The target is a DUF3024 domain-containing protein from Acidiferrobacter.

Target sequence: MNDLVAPPIHPNDVDRRRILRLLKNRRRYRYVTPTVLPGPEGYIVRSPCCSRTVDSAGGVIDVAWLRFRSGHNVWHLYRRDHITDAWVIQSAQPSLAEAVAELNDDPARVYWA

Starting nanobody, numbered sequentially along the chain: QVQLQESGGGLVQAGGSLRLSCAASGNISGIIGMGWYRQAPGKEREFVAGIEPLGFTDYADSVKGRFTISRDNAKNTVYLQMNSLKPEDTAVYYCAVVKLVLTGRPHLEYYWGQGTQVTVSS

A model of the two together, with the target as the first chain:
Amino acid sequence: MNDLVAPPIHPNDVDRRRILRLLKNRRRYRYVTPTVLPGPEGYIVRSPCCSRTVDSAGGVIDVAWLRFRSGHNVWHLYRRDHITDAWVIQSAQPSLAEAVAELNDDPARVYWA
Amino acid sequence: QVQLQESGGGLVQAGGSLRLSCAASGNISGIIGMGWYRQAPGKEREFVAGIEPLGFTDYADSVKGRFTISRDNAKNTVYLQMNSLKPEDTAVYYCAVVKLVLTGRPHLEYYWGQGTQVTVSS
Repeated sequence: MNDLVAPPIHPNDVDRRRILRLLKNRRRYRYVTPTVLPGPEGYIVRSPCCSRTVDSAGGVIDVAWLRFRSGHNVWHLYRRDHITDAWVIQSAQPSLAEAVAELNDDPARVYWA
Repeated sequence: QVQLQESGGGLVQAGGSLRLSCAASGNISGIIGMGWYRQAPGKEREFVAGIEPLGFTDYADSVKGRFTISRDNAKNTVYLQMNSLKPEDTAVYYCAVVKLVLTGRPHLEYYWGQGTQVTVSS
């Protein structure tokens, strides 16, 4: 669980910027500008909120956490559950590009609200 | 911020069983997981078991097959069923909650219970 021998390879600025570029391929909500922050072992995606039920003030919401799990070289994609206010793993993907593609497509409509 | 209430520790003979409980309350926003750590005298605190909201679990190698972590989502309570206990399982067991905190630089924060003693006699 805890690897003290080597520093984590994520986050880094190169991949943060790559995620920003990849997010331009979103299926929906192209009129908003998301942000990508460094986060633990990965990246946090935030966006202006489009749903008043999630944020009645219309502010910025947490959309996703992309977390790299070095033990199996997989990306865990977490959604924010706004009812329980928890981070919930939604899928595991073999690459960053595939994780962002799921985030862009959002087939279950669970990330972008 | 997060309040943790532990129970279930005690003295048990080798081969026996105990069940630990930990209820979380207070500010539960941002929780990504709950679990158990333990610390034996003269040793560092070590991971025992963890559970995430959709039921993903993880165990230390030394307890796999003997310990089972479970969660009651309605009560925000995590349980550790400890079977086939050995004297080397003797330790203070700490409930832990891990939150992803987004104020400032996003990071993980650990919240700890007071600990409950488990003693396994030969």

All structures and binding effects described here are predicted, not measured.

## Round 1: L108->V

L108->V, in CDR3, gives a poorer predicted binder than the starting design, which remains the incumbent. The leucine rests against target P40 and W65, whereas the valine variant cannot be placed reliably. A shorter side chain may fail to reach these two rings.

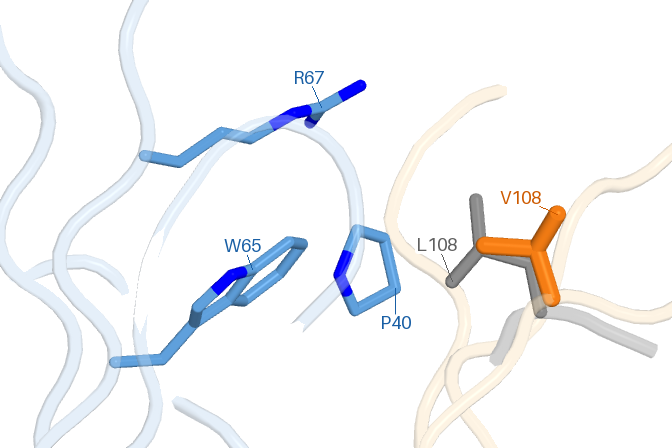
L108->V is shown near target P40, W65 and R67, with the old side chain gray, the new one orange and target residues blue. Throughout, dashed lines are the polar contacts of just the one model drawn; the text follows the consensus of the predictions, so the two can differ.

## Round 2: L100->Y

With L100->Y in CDR3, predicted affinity decreases. The leucine lies against a nonpolar patch formed by target P40, W65 and W87. Tyrosine yields no well-defined complex, perhaps because its rigid ring and polar hydroxyl fit this patch poorly.

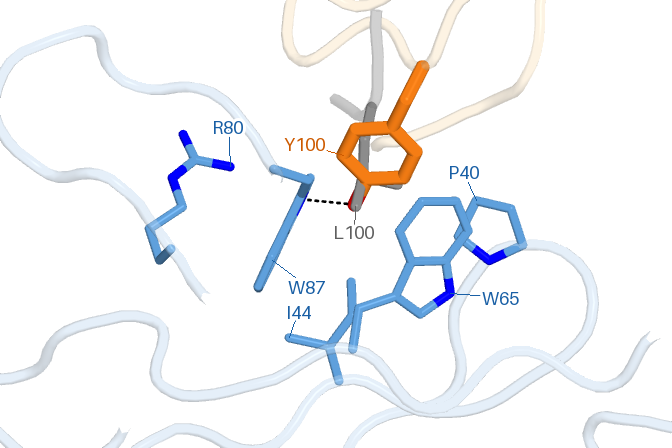
L100->Y is shown with target P40, W65 and W87.

## Round 3: P106->S

P106->S is disfavored by the calculation. This CDR3 proline contacts target I44, and with serine the binding mode becomes uncertain. Proline offers both a nonpolar surface and a restrained backbone, either of which could matter here.

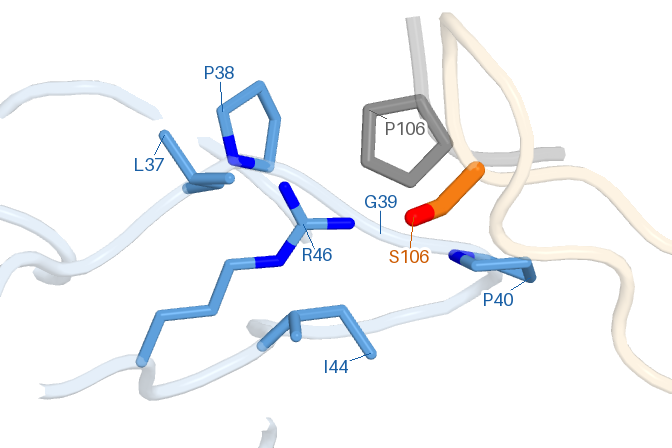
P106->S is shown beside target P38, P40 and I44.

## Round 4: S29->L/P106->T/H107->R

S29->L/P106->T/H107->R is a predicted loss. In the incumbent, CDR1 residue S29 meets target D85, while in CDR3, P106 meets target I44 and H107 only grazes target P40. The variant has no dependable placement. Removing the proline is a plausible cause, given round 3, but the changes are not separated.

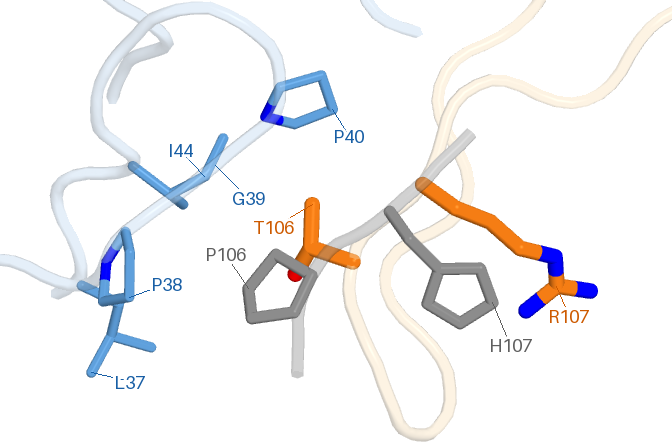
P106->T/H107->R is shown near target P38, P40 and I44.

## Round 5: D58->V/L102->R/L108->I

Predicted affinity decreases with D58->V/L102->R/L108->I. Binder D58, in CDR2, has no consistent partner, but CDR3 residue L102 contacts target I44, D62 and W87, and binder L108 covers target P40 and W65. Although arginine could in principle pair with target D62, no reliable complex emerges. Disturbing two largely nonpolar contact sites may be responsible.

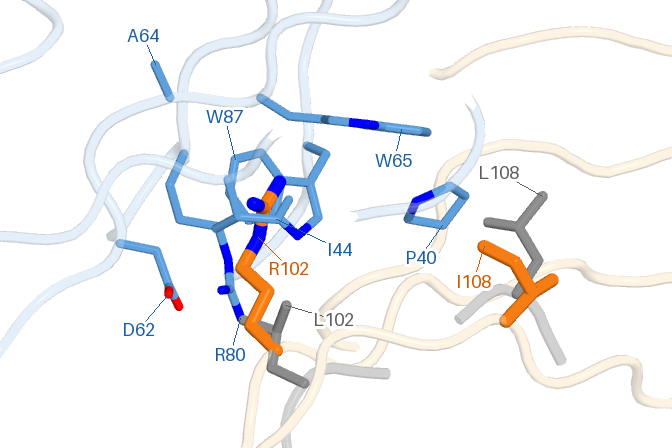
L102->R/L108->I is overlaid on the incumbent's pose near target P40, I44, D62, W65 and W87.

## Round 6: E52->R

E52->R, in CDR2, makes a poorer predicted binder. The glutamate only brushes target R67, Y78 and I89, yet its replacement leaves the nanobody's position unresolved. A longer, positive side chain may crowd this area or be repelled by target R67.

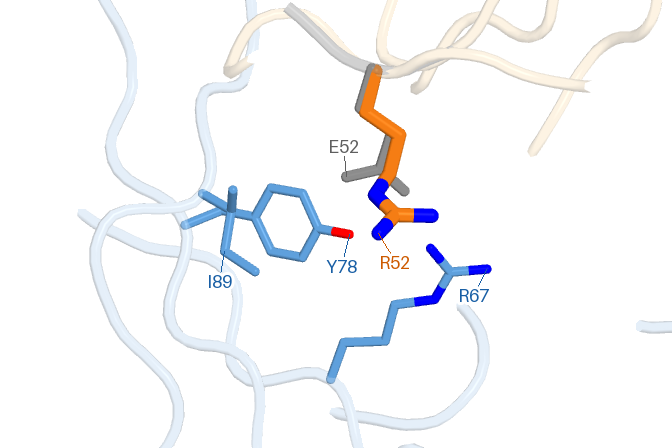
E52->R is overlaid on the incumbent's pose beside target R67, Y78 and I89.

## Round 7: I31->Y/L100->F/P106->T

The calculation disfavors I31->Y/L100->F/P106->T. Binder I31, in CDR1, lightly touches target D85, A86 and W87, while binder L100 and P106 sit on the nonpolar patch and the adjoining target I44. The new contacts cannot be assigned with confidence. The result echoes rounds 2 and 3 without isolating any one change.

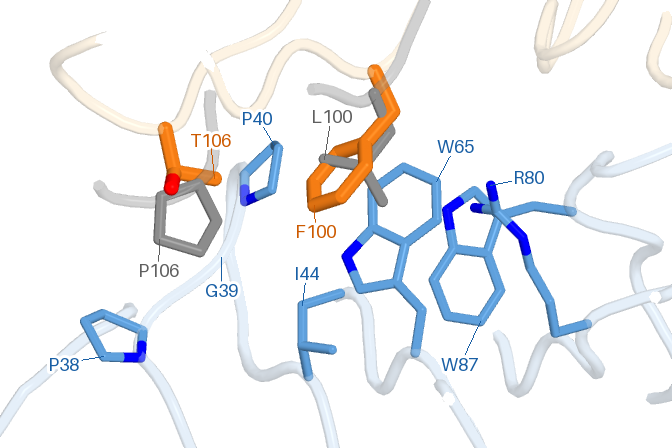
L100->F/P106->T is shown with target P40, I44, W65 and W87.

## Round 8: I32->P/L54->F/L108->E

I32->P/L54->F/L108->E brings a predicted loss. CDR1 residue I32 leans on target W65 and W87, CDR2 residue L54 on target V88 and I89, and binder L108 on target P40 and W65. The variant finds no convincing orientation. Proline may distort CDR1, phenylalanine may be too bulky, or glutamate may bury a charge against nonpolar rings.

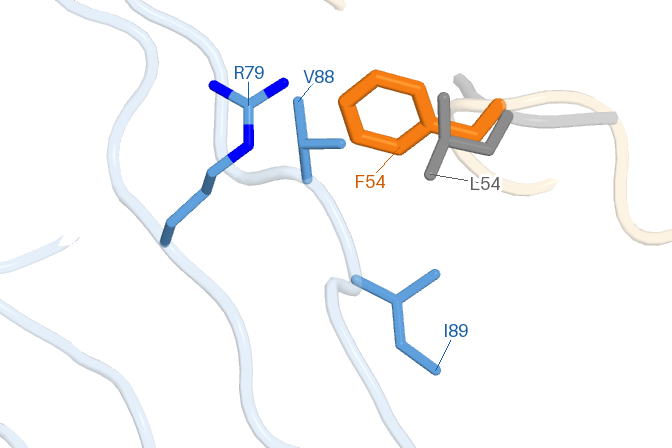
L54->F is overlaid on the incumbent's pose near target R79, V88 and I89.

## Round 9: S29->R

S29->R leaves predicted affinity essentially unchanged and is not carried forward. Where serine touches target D85, arginine lies against target T84 and hydrogen-bonds to its backbone. Meanwhile, binder I32 loses contact with target W87, and binder L102 with target I44 and D62. The gains and losses may cancel.

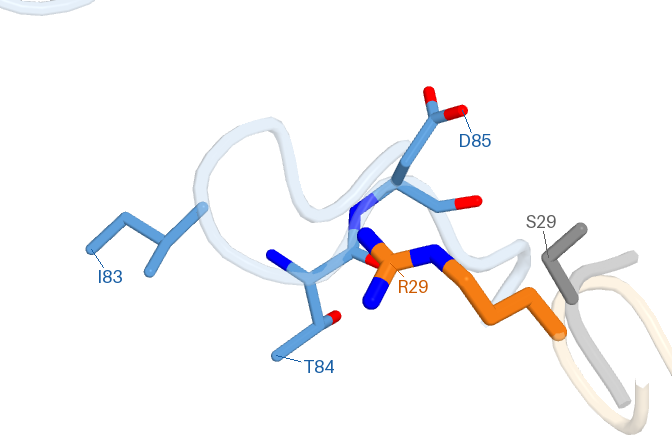
S29->R is shown near target I83, T84 and D85, with the old binder overlaid on the new pose.

## Round 10: P106->V

With P106->V, predicted affinity decreases. The proline's contact with target I44 gives way to an uncertain complex. Since nonpolar valine is disfavored, as polar serine is, the ring's shape or its hold on the CDR3 backbone probably matters more than hydrophobicity alone.

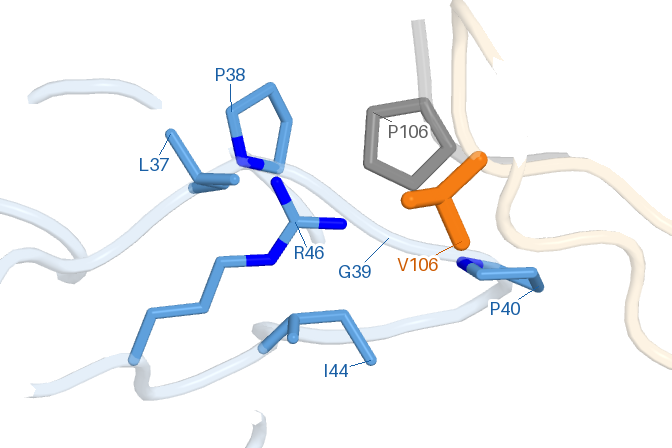
P106->V is shown beside target P38, P40 and I44.

## Round 11: I31->Y/D58->A/L108->Q

I31->Y/D58->A/L108->Q is a poorer predicted binder. Binder I31 and D58 make little or no contact in the incumbent, so suspicion falls on placing a polar amide where binder L108 meets target P40 and W65. That remains an inference, since the changes come together and give no trustworthy structure.

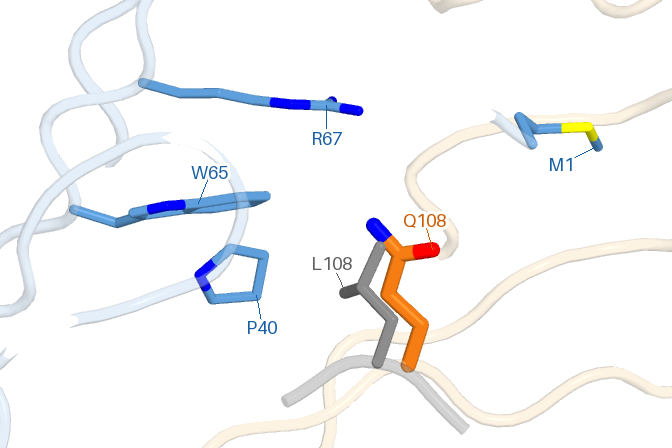
L108->Q is shown with target P40, W65 and R67.

## Round 12: I31->L/D58->F/L100->R

I31->L/D58->F/L100->R is disfavored by the calculation. Of the three original residues, only L100 is closely engaged, with target P40, W65 and W87. The variant's binding geometry is unresolved. Arginine may be costly to bury in this patch, though the other changes could contribute.

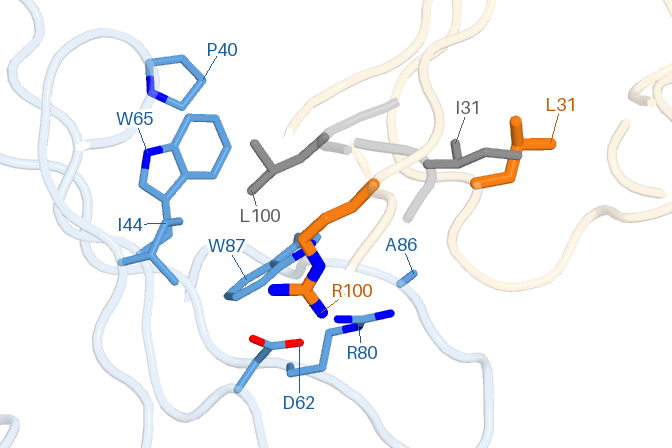
I31->L/L100->R is overlaid on the incumbent's pose near target P40, W65, A86 and W87.

## Round 13: L102->M

L102->M produces a large predicted gain, and the variant becomes the incumbent. Methionine keeps the leucine's contacts with target I44 and W87 but drops the one with target D62. Elsewhere, CDR2 residue F56 moves from target I89 to H72 and V74, and binder I32 loses target W87.

The flexible, unbranched side chain may preserve nonpolar packing while letting the nanobody settle differently. If so, part of the benefit arises away from the changed residue.

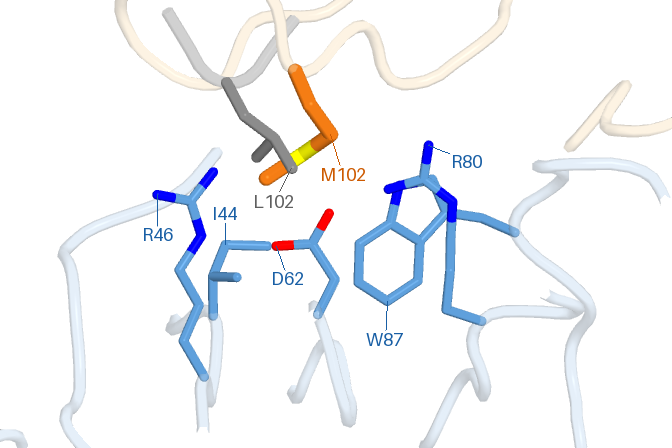
L102->M is shown with target I44, D62 and W87.

## Round 14: I32->V/E52->D/H107->R

Predicted affinity increases with I32->V/E52->D/H107->R, and all three changes join M102 in the incumbent. Before this round, binder I32 contacts target W65 and Y78, and binder E52 forms a salt bridge with target R69. The shorter V32 and D52 keep these interactions, and V32 adds a backbone hydrogen bond to target R67. Binder R107, like the histidine, only skims target P40.

In CDR2, L54 gains contact with target H76, while D58 gains a salt bridge to target R69 and a hydrogen bond to target H72. Shorter side chains may let this loop approach more closely, but no single change can be credited.

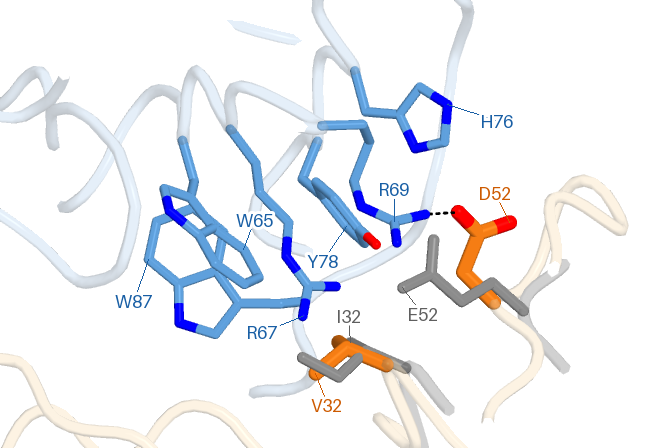
I32->V/E52->D is shown with target W65, R67, R69 and Y78.

## Round 15: L54->I

L54->I is a predicted loss and is not retained. Leucine contacts target H76, I89 and A92, whereas isoleucine misses A92, and binder D58 loses its hydrogen bond to target H72. Branching closer to the backbone may impair the local fit and shift CDR2.

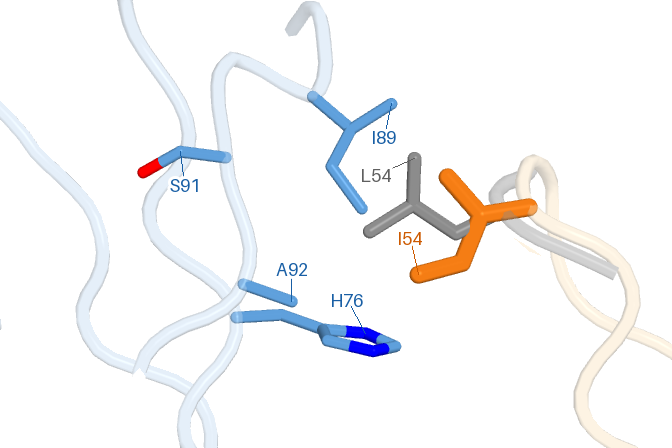
L54->I is shown beside target H76, I89 and A92.

## Round 16: T57->R/D58->S/L100->W

T57->R/D58->S/L100->W is a far poorer predicted binder, so the incumbent stands. In CDR2, T57 makes a backbone hydrogen bond to target H72, and D58 engages target R69 and H72. Binder L100 still sits against target P40, W65 and W87. The variant cannot be positioned with confidence. Serine cannot form the salt bridge and tryptophan may overfill the patch, so either could contribute.

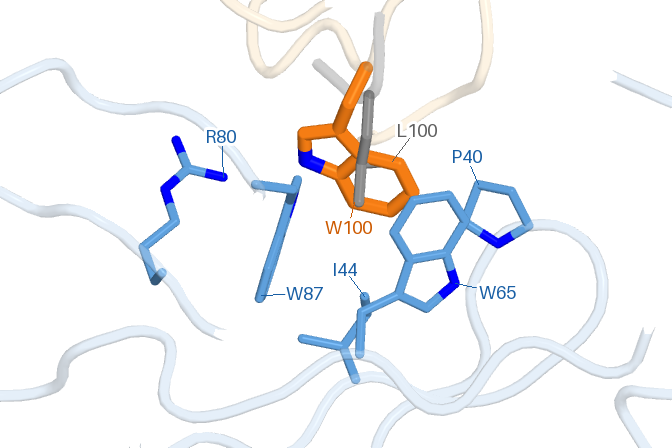
L100->W is shown with target P40, W65 and W87.

## What the predictions favor

The best design carries I32->V/E52->D/L102->M/H107->R. It is a far better predicted binder than the starting nanobody, and its interface is modelled with confidence.

Final sequence: QVQLQESGGGLVQAGGSLRLSCAASGNISGIVGMGWYRQAPGKEREFVAGIDPLGFTDYADSVKGRFTISRDNAKNTVYLQMNSLKPEDTAVYYCAVVKLVMTGRPRLEYYWGQGTQVTVSS

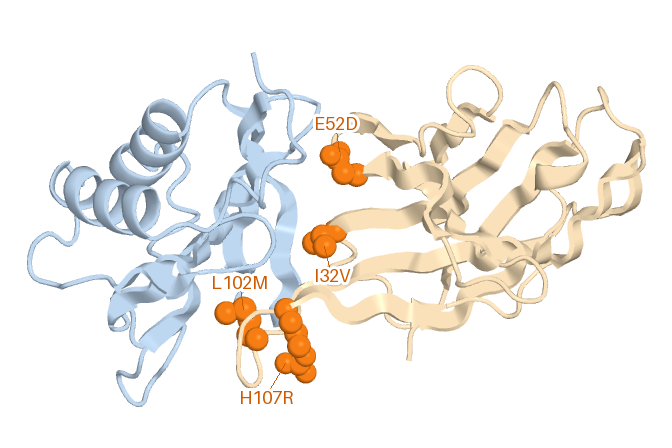
The final complex is shown with the target pale blue, the binder pale orange and the side chains that differ from the start as orange spheres.

The predictions favor a nonpolar, nonaromatic CDR3 surface against target P40, I44, W65 and W87: leucines at binder positions 100 and 108, proline at 106 and methionine at 102. That methionine is the only change shown to give a predicted gain on its own. In CDR1, V32 extends the packing to target Y78, and its backbone bonds to target R67.

In CDR2, the favored design sets acidic D52 and D58 against target R69, with binder T57 and D58 hydrogen-bonding to target H72. Binder P53, L54 and F56 supply nonpolar packing across target H72, V74, H76, I89 and A92.

The predictions disfavor arginine at binder position 52, isoleucine at 54, tyrosine at 100, serine or valine at 106 and valine at 108. Other aromatic residues at 100, arginine at 100 or 102 and polar residues at 108 also look best avoided, although they appear only in combinations. At the nonpolar contacts, predicted binding appears to depend on side-chain shape as well as hydrophobicity.